The target is the L,D-TPase catalytic domain-containing protein from Sphingomonadaceae, and the binder is a 94-residue minibinder.

Target sequence: MHYGDYVWNEQHIPAGDIWVRIDLARQLLSVFRDGHEIGSAVILYGTDGKPTPTGVFPILEKRETHVSSLYDASMPYMMRLTGDGVAIHASNVRRGAATHGCIGIPPSFAALLFKAVSNGDKVAILPPREKSS
Starting binder sequence: DVEEIEIDFRGKPYLVFRPIDESSVNIFVDGDRVYVMYPDGMSVVRLLSARSERRGDYVYVYLVARDDDGNEVDLPARFYRGYRPSHPLLRRLR

Every structure and every binding outcome described here is a computational estimate drawn from predicted interfaces; none has been measured.

Trial 1 makes the mutation Val45→Leu in strand 4 of the starting design. Here's the takeaway for Val45→Leu: binding is predicted to improve, and the variant becomes the new parent. Neither side chain makes a lasting contact with the target. The one recorded change is distant, where the binder's Leu93 now rests against the target's Leu28. Whether that accounts for the gain is unclear.

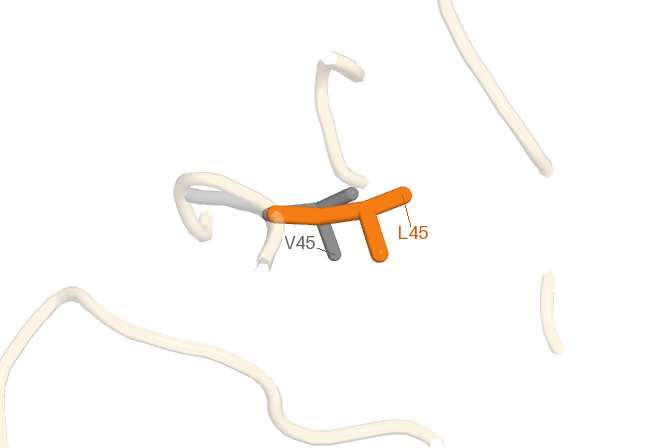
Close-up of Val45→Leu, with the old side chain in gray and the new one in orange; no target residue, which would be blue, is close enough to be drawn. Only one of the repeated predictions is pictured each time, with dashes for its possible hydrogen bonds; the text follows the consensus of the predictions, so the two can differ.

Trial 2 combines Gly41→Pro in strand 4 with Tyr83→Leu in a loop. Predicted affinity after Gly41→Pro + Tyr83→Leu stands far below that of the parent, which is kept. In the parent, Gly41 sits near the target's Val56, while Tyr83 lies against Ile13, Pro14 and His36. The variant has no reliable modelled placement, so its contacts cannot be read. Proline's rigidity within a strand and the loss of an aromatic ring are both plausible causes, and the pair does not separate them.

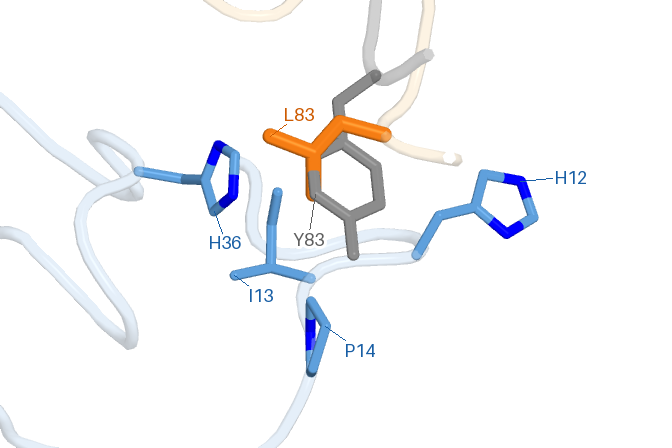
Close-up of Tyr83→Leu, the variant laid onto the earlier design's pose, with the target's His12, Ile13, Pro14 and His36.

Trial 3 pairs Tyr38→Lys in strand 3 with Tyr83→Phe in the loop. The Tyr38→Lys + Tyr83→Phe variant of the binder is predicted to lose affinity, and the parent stays. Lys38 remains at the edge of the target's Val56, as Tyr38 was. Phe83 keeps Pro14 and His36 but gives up Ile13, and the binder's Leu89 moves off Ser40. A charged chain may suit the neighborhood of a nonpolar valine less well, though the joint result cannot prove it.

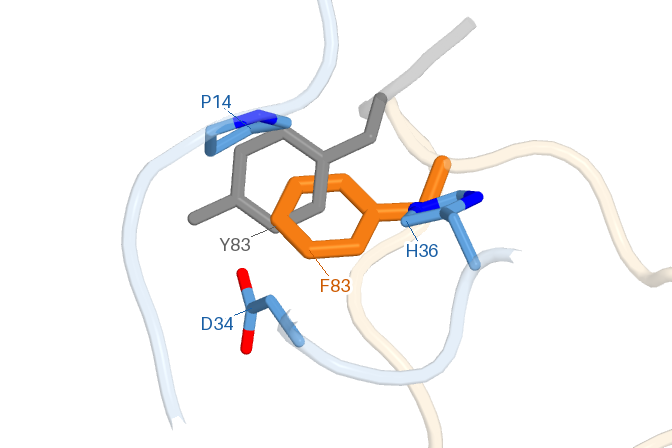
Close-up of Tyr83→Phe, the old binder laid onto the new pose, with the target's Pro14, Asp34 and His36.

Trial 4 joins Tyr38→Arg in strand 3 to Tyr80→Phe in strand 6. With Tyr38→Arg + Tyr80→Phe, binding is predicted to come out weaker than for the parent, which is retained. Phe80 actually adds contacts: it keeps the target's His36, gains Pro14, and its backbone hydrogen-bonds to His36. Arg38 lies near Trp19 and Val56. But the whole pose shifts, and the binder's Val16 and Phe28 both leave Trp19 while Leu89 leaves Val7. These lost nonpolar contacts may outweigh the local gains.

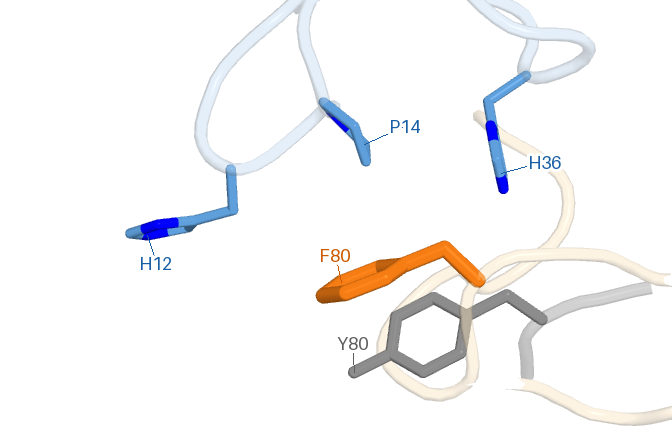
Close-up of Tyr80→Phe, with the target's His12, Pro14 and His36.

Trial 5 makes three mutations, Val16→Ala and Tyr83→Ala in loops and Tyr38→Ser in strand 3. Here's the takeaway for Val16→Ala + Tyr38→Ser + Tyr83→Ala: binding is predicted to deteriorate, and the parent is unchanged. Val16 lies against the target's Trp19, Phe32 and Gly35; Ala16 keeps only Phe32. Ala83 merely grazes Ile13, losing Pro14 and His36, while Ser38 stays near Val56. Elsewhere the binder's Arg18 gains Gly35 and Asn26 gains a hydrogen bond to Trp19. The smaller side chains probably bury too little surface, but no single one can be blamed.

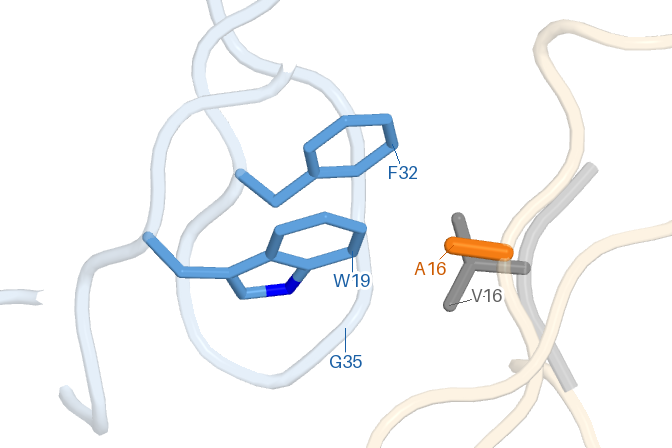
Close-up of Val16→Ala, with the target's Trp19, Phe32 and Gly35.

Trial 6 combines Met42→Leu in strand 4 with Tyr83→Phe in the loop. Predicted affinity after Met42→Leu + Tyr83→Phe stands above that of the parent, and the double variant replaces it. Leu42 holds the same nonpolar contact with the target's Leu126 that Met42 had. Phe83 now only skirts His36. The binder's Met37 gains Lys122, yet Val16 loses Gly35 and Arg18 loses its salt bridge with Asp34. On balance, the contacts do not explain the improvement.

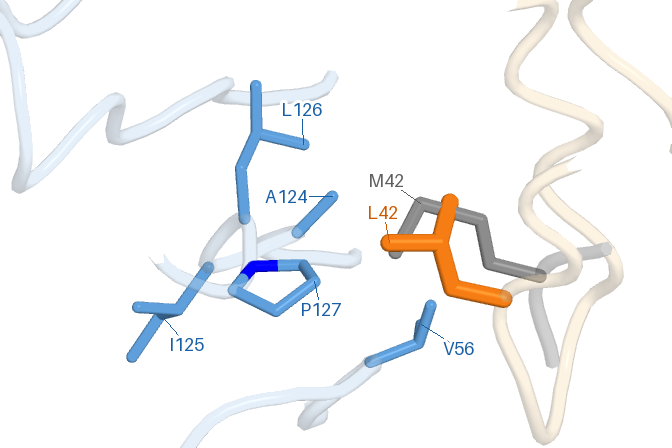
Close-up of Met42→Leu, with the target's Val56, Ala124, Ile125, Leu126 and Pro127.

Trial 7 pairs Arg33→Pro with Tyr35→Arg, both in strand 3. The Arg33→Pro + Tyr35→Arg variant of the binder is predicted to lose affinity heavily, so the parent stands. There, Arg33 lies near the target's Arg129 and Glu130, and Tyr35 rests against Leu126. The variant's modelled pose is too uncertain to interpret. Proline may disturb the strand, and a charged arginine is a poor substitute for an aromatic ring beside leucine; either could contribute.

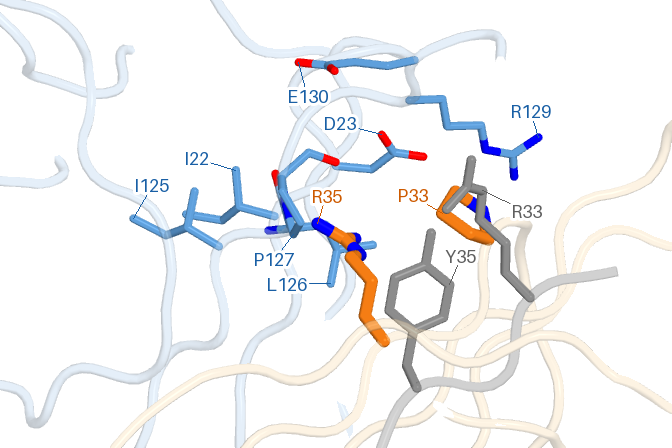
Close-up of Arg33→Pro and Tyr35→Arg, the variant laid onto the earlier design's pose, with target residues including Asp23, Leu126, Arg129 and Glu130.

Trial 8 joins Phe28→Val in strand 2 to Pro39→Phe in a loop. With Phe28→Val + Pro39→Phe, binding is predicted to come out far weaker than for the parent, which is kept. Phe28 spans the target's Trp19, Arg21 and Leu126, and the backbone of Pro39 hydrogen-bonds to Lys122. Again the variant has no dependable pose. Valine is smaller and lacks the ring, so reduced packing at position 28 is a reasonable suspicion, but the change at 39 is not ruled out.

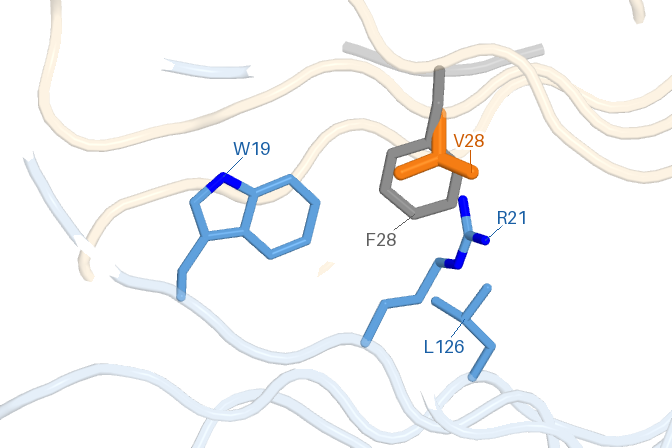
Close-up of Phe28→Val, with the target's Trp19, Arg21 and Leu126.

Trial 9 combines Pro39→Lys in the loop with Leu89→His in helix 1. Here's the takeaway for Pro39→Lys + Leu89→His: binding is predicted to hold steady, and the parent is not replaced. Lys39 keeps the hydrogen bond to the target's Lys122, as it can, since the backbone makes it. Leu89 lies against Met1, Val7, Ser40 and Ala41, whereas His89 has no lasting contact. The pose shifts, the binder's Leu93 leaves Met1 and Leu28, and Val44 gains Pro127. That new nonpolar contact may offset part of the loss.

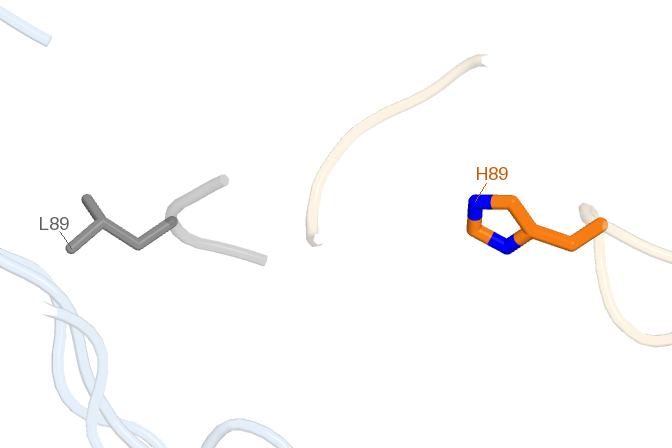
Close-up of Leu89→His, the old binder laid onto the new pose; no target residue is close enough to be drawn.

Trial 10 makes one mutation, Pro13→Glu, in a loop. Predicted affinity after Pro13→Glu stands far below that of the parent, which remains in place. Pro13 has no lasting contact with the target, and Glu13 only approaches Arg26. Opposite charges there should attract, so the contacts do not explain the large loss.

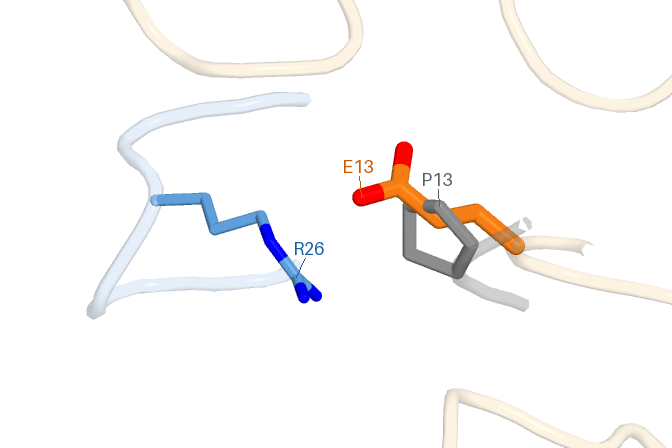
Close-up of Pro13→Glu, with the target's Arg26.

Trial 11 makes three mutations, Pro13→Tyr and Tyr14→Trp in the loop and Arg92→Trp in helix 1. The Pro13→Tyr + Tyr14→Trp + Arg92→Trp variant of the binder is predicted to lose affinity, and the parent is retained. Trp14 gains contact with the target's Arg21, Asp23 and Arg26, where Tyr14 only brushed Arg21. Tyr13 touches nothing steadily, and Trp92 loses Arg92's marginal contact with Met1. The binder's Leu89 leaves Val7, and Leu93 leaves Met1 and Leu28. Lost nonpolar packing along the helix may cancel the gain at 14.

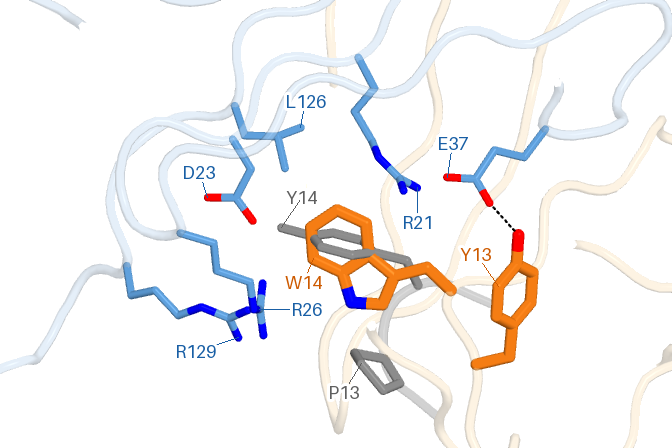
Close-up of Tyr14→Trp and Pro13→Tyr, with target residues including Arg21, Asp23, Arg26 and Leu126.

Trial 12 pairs Met37→Val in strand 3 with Leu90→Tyr in helix 1. With Met37→Val + Leu90→Tyr, binding is predicted to come out stronger than for the parent, and this variant takes its place. Val37 keeps the target's Trp19 but gives up Val56, Lys122 and Ala124. Leu90 touched only Leu28; Tyr90 also reaches Arg21 and Arg26, and hydrogen-bonds to Arg21 and Asp23. The binder's Leu93 gains Arg26, while Phe28 loses Trp19. Tyrosine's added polar and aromatic contacts may help, though the pair leaves credit undivided.

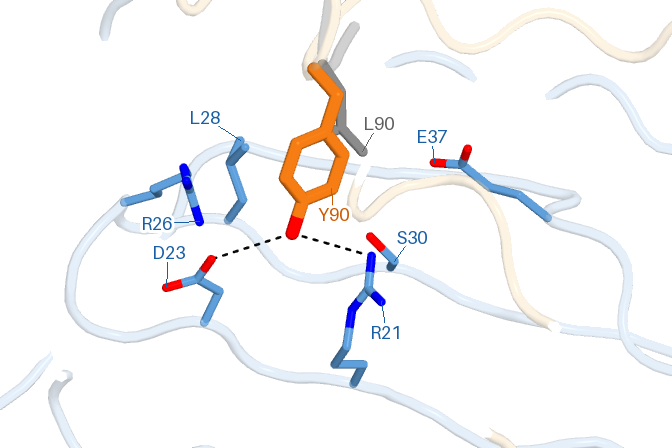
Close-up of Leu90→Tyr, with target residues including Arg21, Asp23, Arg26 and Leu28.

Trial 13 makes three mutations, Gly11→Val in a loop, Gly41→Ser in strand 4 and Tyr90→Leu in helix 1, the last restoring the starting residue. Here's the takeaway for Gly11→Val + Gly41→Ser + Tyr90→Leu: binding is predicted to improve, and the variant becomes the parent. Val11 has no lasting contact, and Ser41 stays near the target's Val56. Leu90 gives up both hydrogen bonds but keeps Arg26 and Leu28. The binder's Arg92 leaves Met1, while Asp40 forms a salt bridge with Lys122. That pairing of opposite charges may contribute.

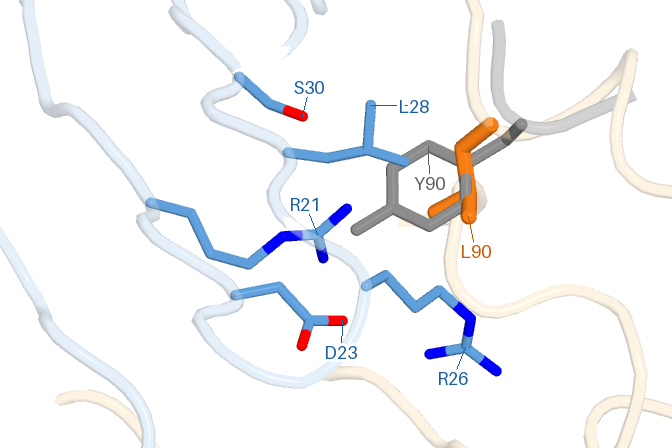
Close-up of Tyr90→Leu, with target residues including Arg21, Asp23, Arg26 and Leu28.

Trial 14 makes one mutation, Asp32→Asn, in a loop. Predicted affinity after Asp32→Asn stands level with that of the parent, which is not replaced. Asp32 only grazes the target's Ser132, and Asn32 has no lasting contact. With so little interaction to begin with, removing the charge probably matters little.

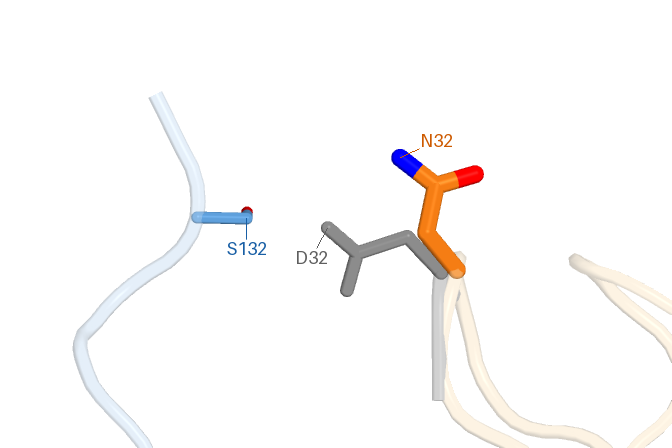
Close-up of Asp32→Asn, with the target's Ser132.

Trial 15 combines Asp30→Ala in strand 2 with Ser86→His in a loop. The Asp30→Ala + Ser86→His variant of the binder is predicted to lose affinity by a wide margin, and the parent stays. Asp30 forms salt bridges with the target's Arg26 and Arg129, despite sitting near the like-charged Asp23. Ala30 only grazes Arg26, and His86 loses Ser86's slight contact with Asn9. The pose shifts as well. Losing the negative charge between two arginines is a likely factor, though not an isolated one.

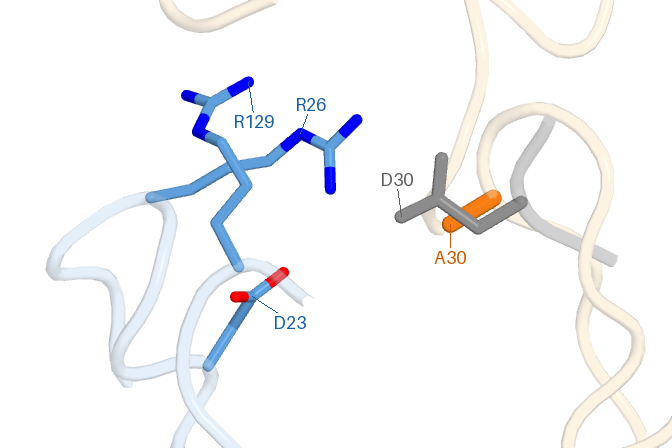
Close-up of Asp30→Ala, with the target's Asp23, Arg26 and Arg129.

Trial 16 makes one mutation, Phe83→Thr, in the loop. With Phe83→Thr, binding is predicted to come out weaker than for the parent, which is kept. In this parent Phe83 lies against the target's His12 and Ile13; Thr83 holds neither. The binder's Val16 gains Trp19, evidently without compensating. A small polar side chain probably cannot replace the ring's nonpolar surface.

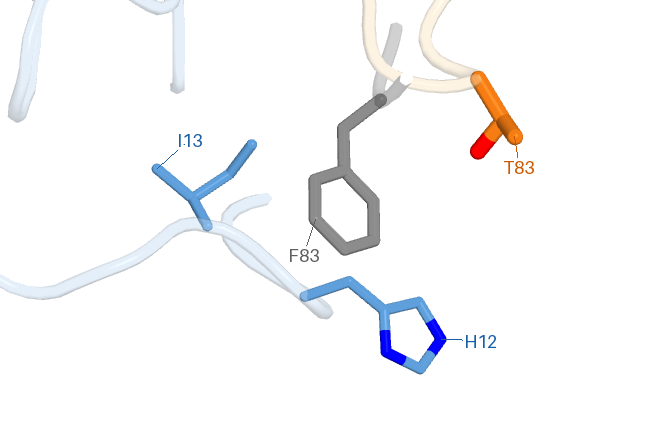
Close-up of Phe83→Thr, with the target's His12 and Ile13.

Trial 17 pairs Arg33→Asp in strand 3 with His87→Phe in a loop. Here's the takeaway for Arg33→Asp + His87→Phe: binding is predicted to deteriorate sharply, and the parent is unchanged. Arg33 lies near the target's Arg129 and Glu130; Asp33 stays near Arg129 only. Phe87 loses His87's faint contact with Val7. Two hydrogen bonds also vanish, from the binder's Pro13 backbone to Arg21 and from Asn26 to Trp19. Their loss may matter, but the direct contacts do not explain so large a drop.

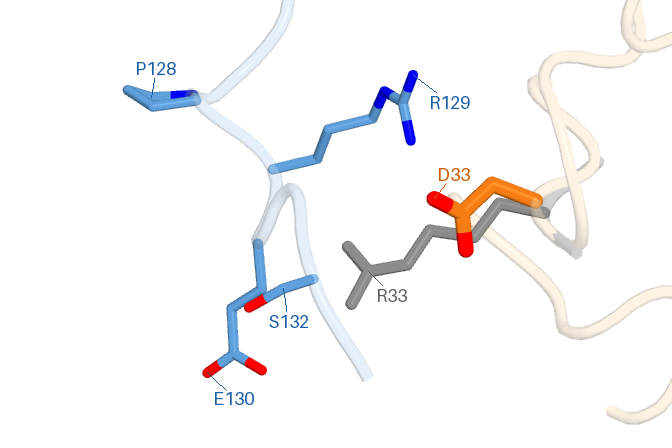
Close-up of Arg33→Asp, with the target's Pro128, Arg129, Glu130 and Ser132.

Trial 18 makes one mutation, Arg18→Glu, in strand 1. Predicted affinity after Arg18→Glu stands far below that of the parent, which remains. Arg18 forms salt bridges with the target's Asp17 and Asp34; Glu18 has no lasting contact. The binder's Tyr14 gains Arg21, Asp23 and Arg26, but Leu89 loses Val7 and Ser40. The likely reason is charge: glutamate would be repelled by the two aspartates that arginine attracts.

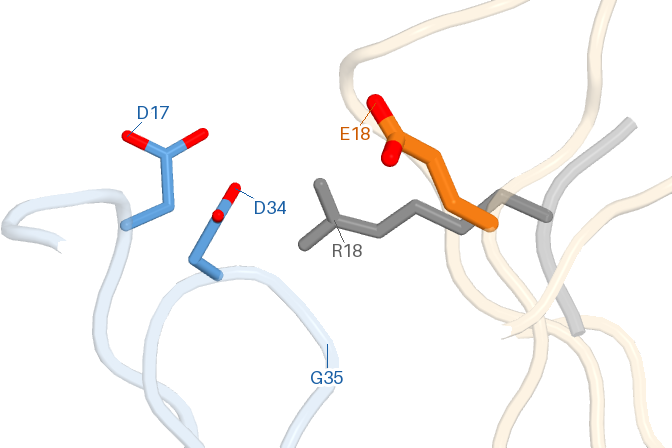
Close-up of Arg18→Glu, with the target's Asp17, Asp34 and Gly35.

Trial 19 makes three mutations, Asp30→Ser in strand 2, Phe83→Ile in the loop and Leu89→Arg in helix 1. The Asp30→Ser + Phe83→Ile + Leu89→Arg variant of the binder is predicted to lose affinity, so the parent is kept. Ser30 retains a hydrogen bond to the target's Arg26 but no salt bridge. Ile83 loses His12 and Ile13. Leu89 touches seven target residues, from Met1 to Ala41, while Arg89 only nears Glu37. The pose shifts, and Leu90 picks up Asp5 and Tyr6. Lost charge pairing and nonpolar packing may both count.

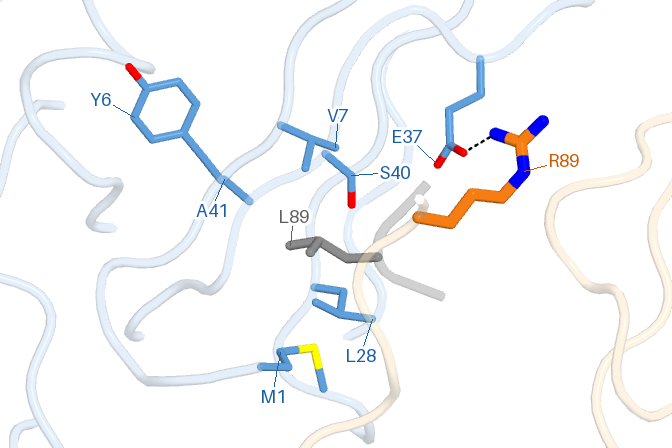
Close-up of Leu89→Arg, with target residues including Met1, Val7, Leu28, Glu37 and Ser40.

The overall best is therefore the variant from trial 13, predicted to bind far better than the starting design. It carries Gly11→Val, Met37→Val, Gly41→Ser, Met42→Leu, Val45→Leu and Tyr83→Phe.

Final binder sequence: DVEEIEIDFRVKPYLVFRPIDESSVNIFVDGDRVYVVYPDSLSVLRLLSARSERRGDYVYVYLVARDDDGNEVDLPARFYRGFRPSHPLLRRLR

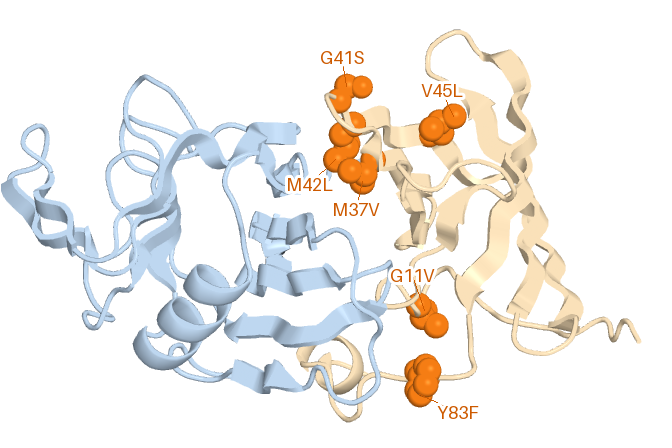
The whole final complex, with the target in pale blue, the binder in pale orange, and the side chains that differ from the start as orange spheres.

What this target wants, as far as the predictions go, is matched charge around a nonpolar core. The clearest case is position 18, where they favor a positive side chain facing Asp17 and Asp34; glutamate alone is costly. Position 30 appears to want a negative one between Arg26 and Arg129, since alanine and serine both appear in weaker combinations. Position 83 favors an aromatic ring: threonine alone weakens binding, and leucine, alanine and isoleucine occur only in losing groups.

Phe28, Tyr35 and Leu42 supply nonpolar surface against Leu126. Valine at 28 and arginine at 35 look unwise, though neither was tested alone. Leu89 makes the broadest nonpolar contact, yet histidine there is tolerated alongside a shifted pose, so its importance remains uncertain. Position 90 accepts leucine or tyrosine within improving combinations. At 39 the backbone makes the contact, and lysine preserves it.

The predictions also advise against glutamate at 13, for reasons the contacts do not reveal. They give grounds for caution with proline in the strands at 33 and 41, aspartate at 33, and lysine, arginine or serine at 38, all seen only in losing groups. Asparagine at 32 is harmless, and leucine at 45 helps without touching the target, a reminder that contacts do not tell the whole story.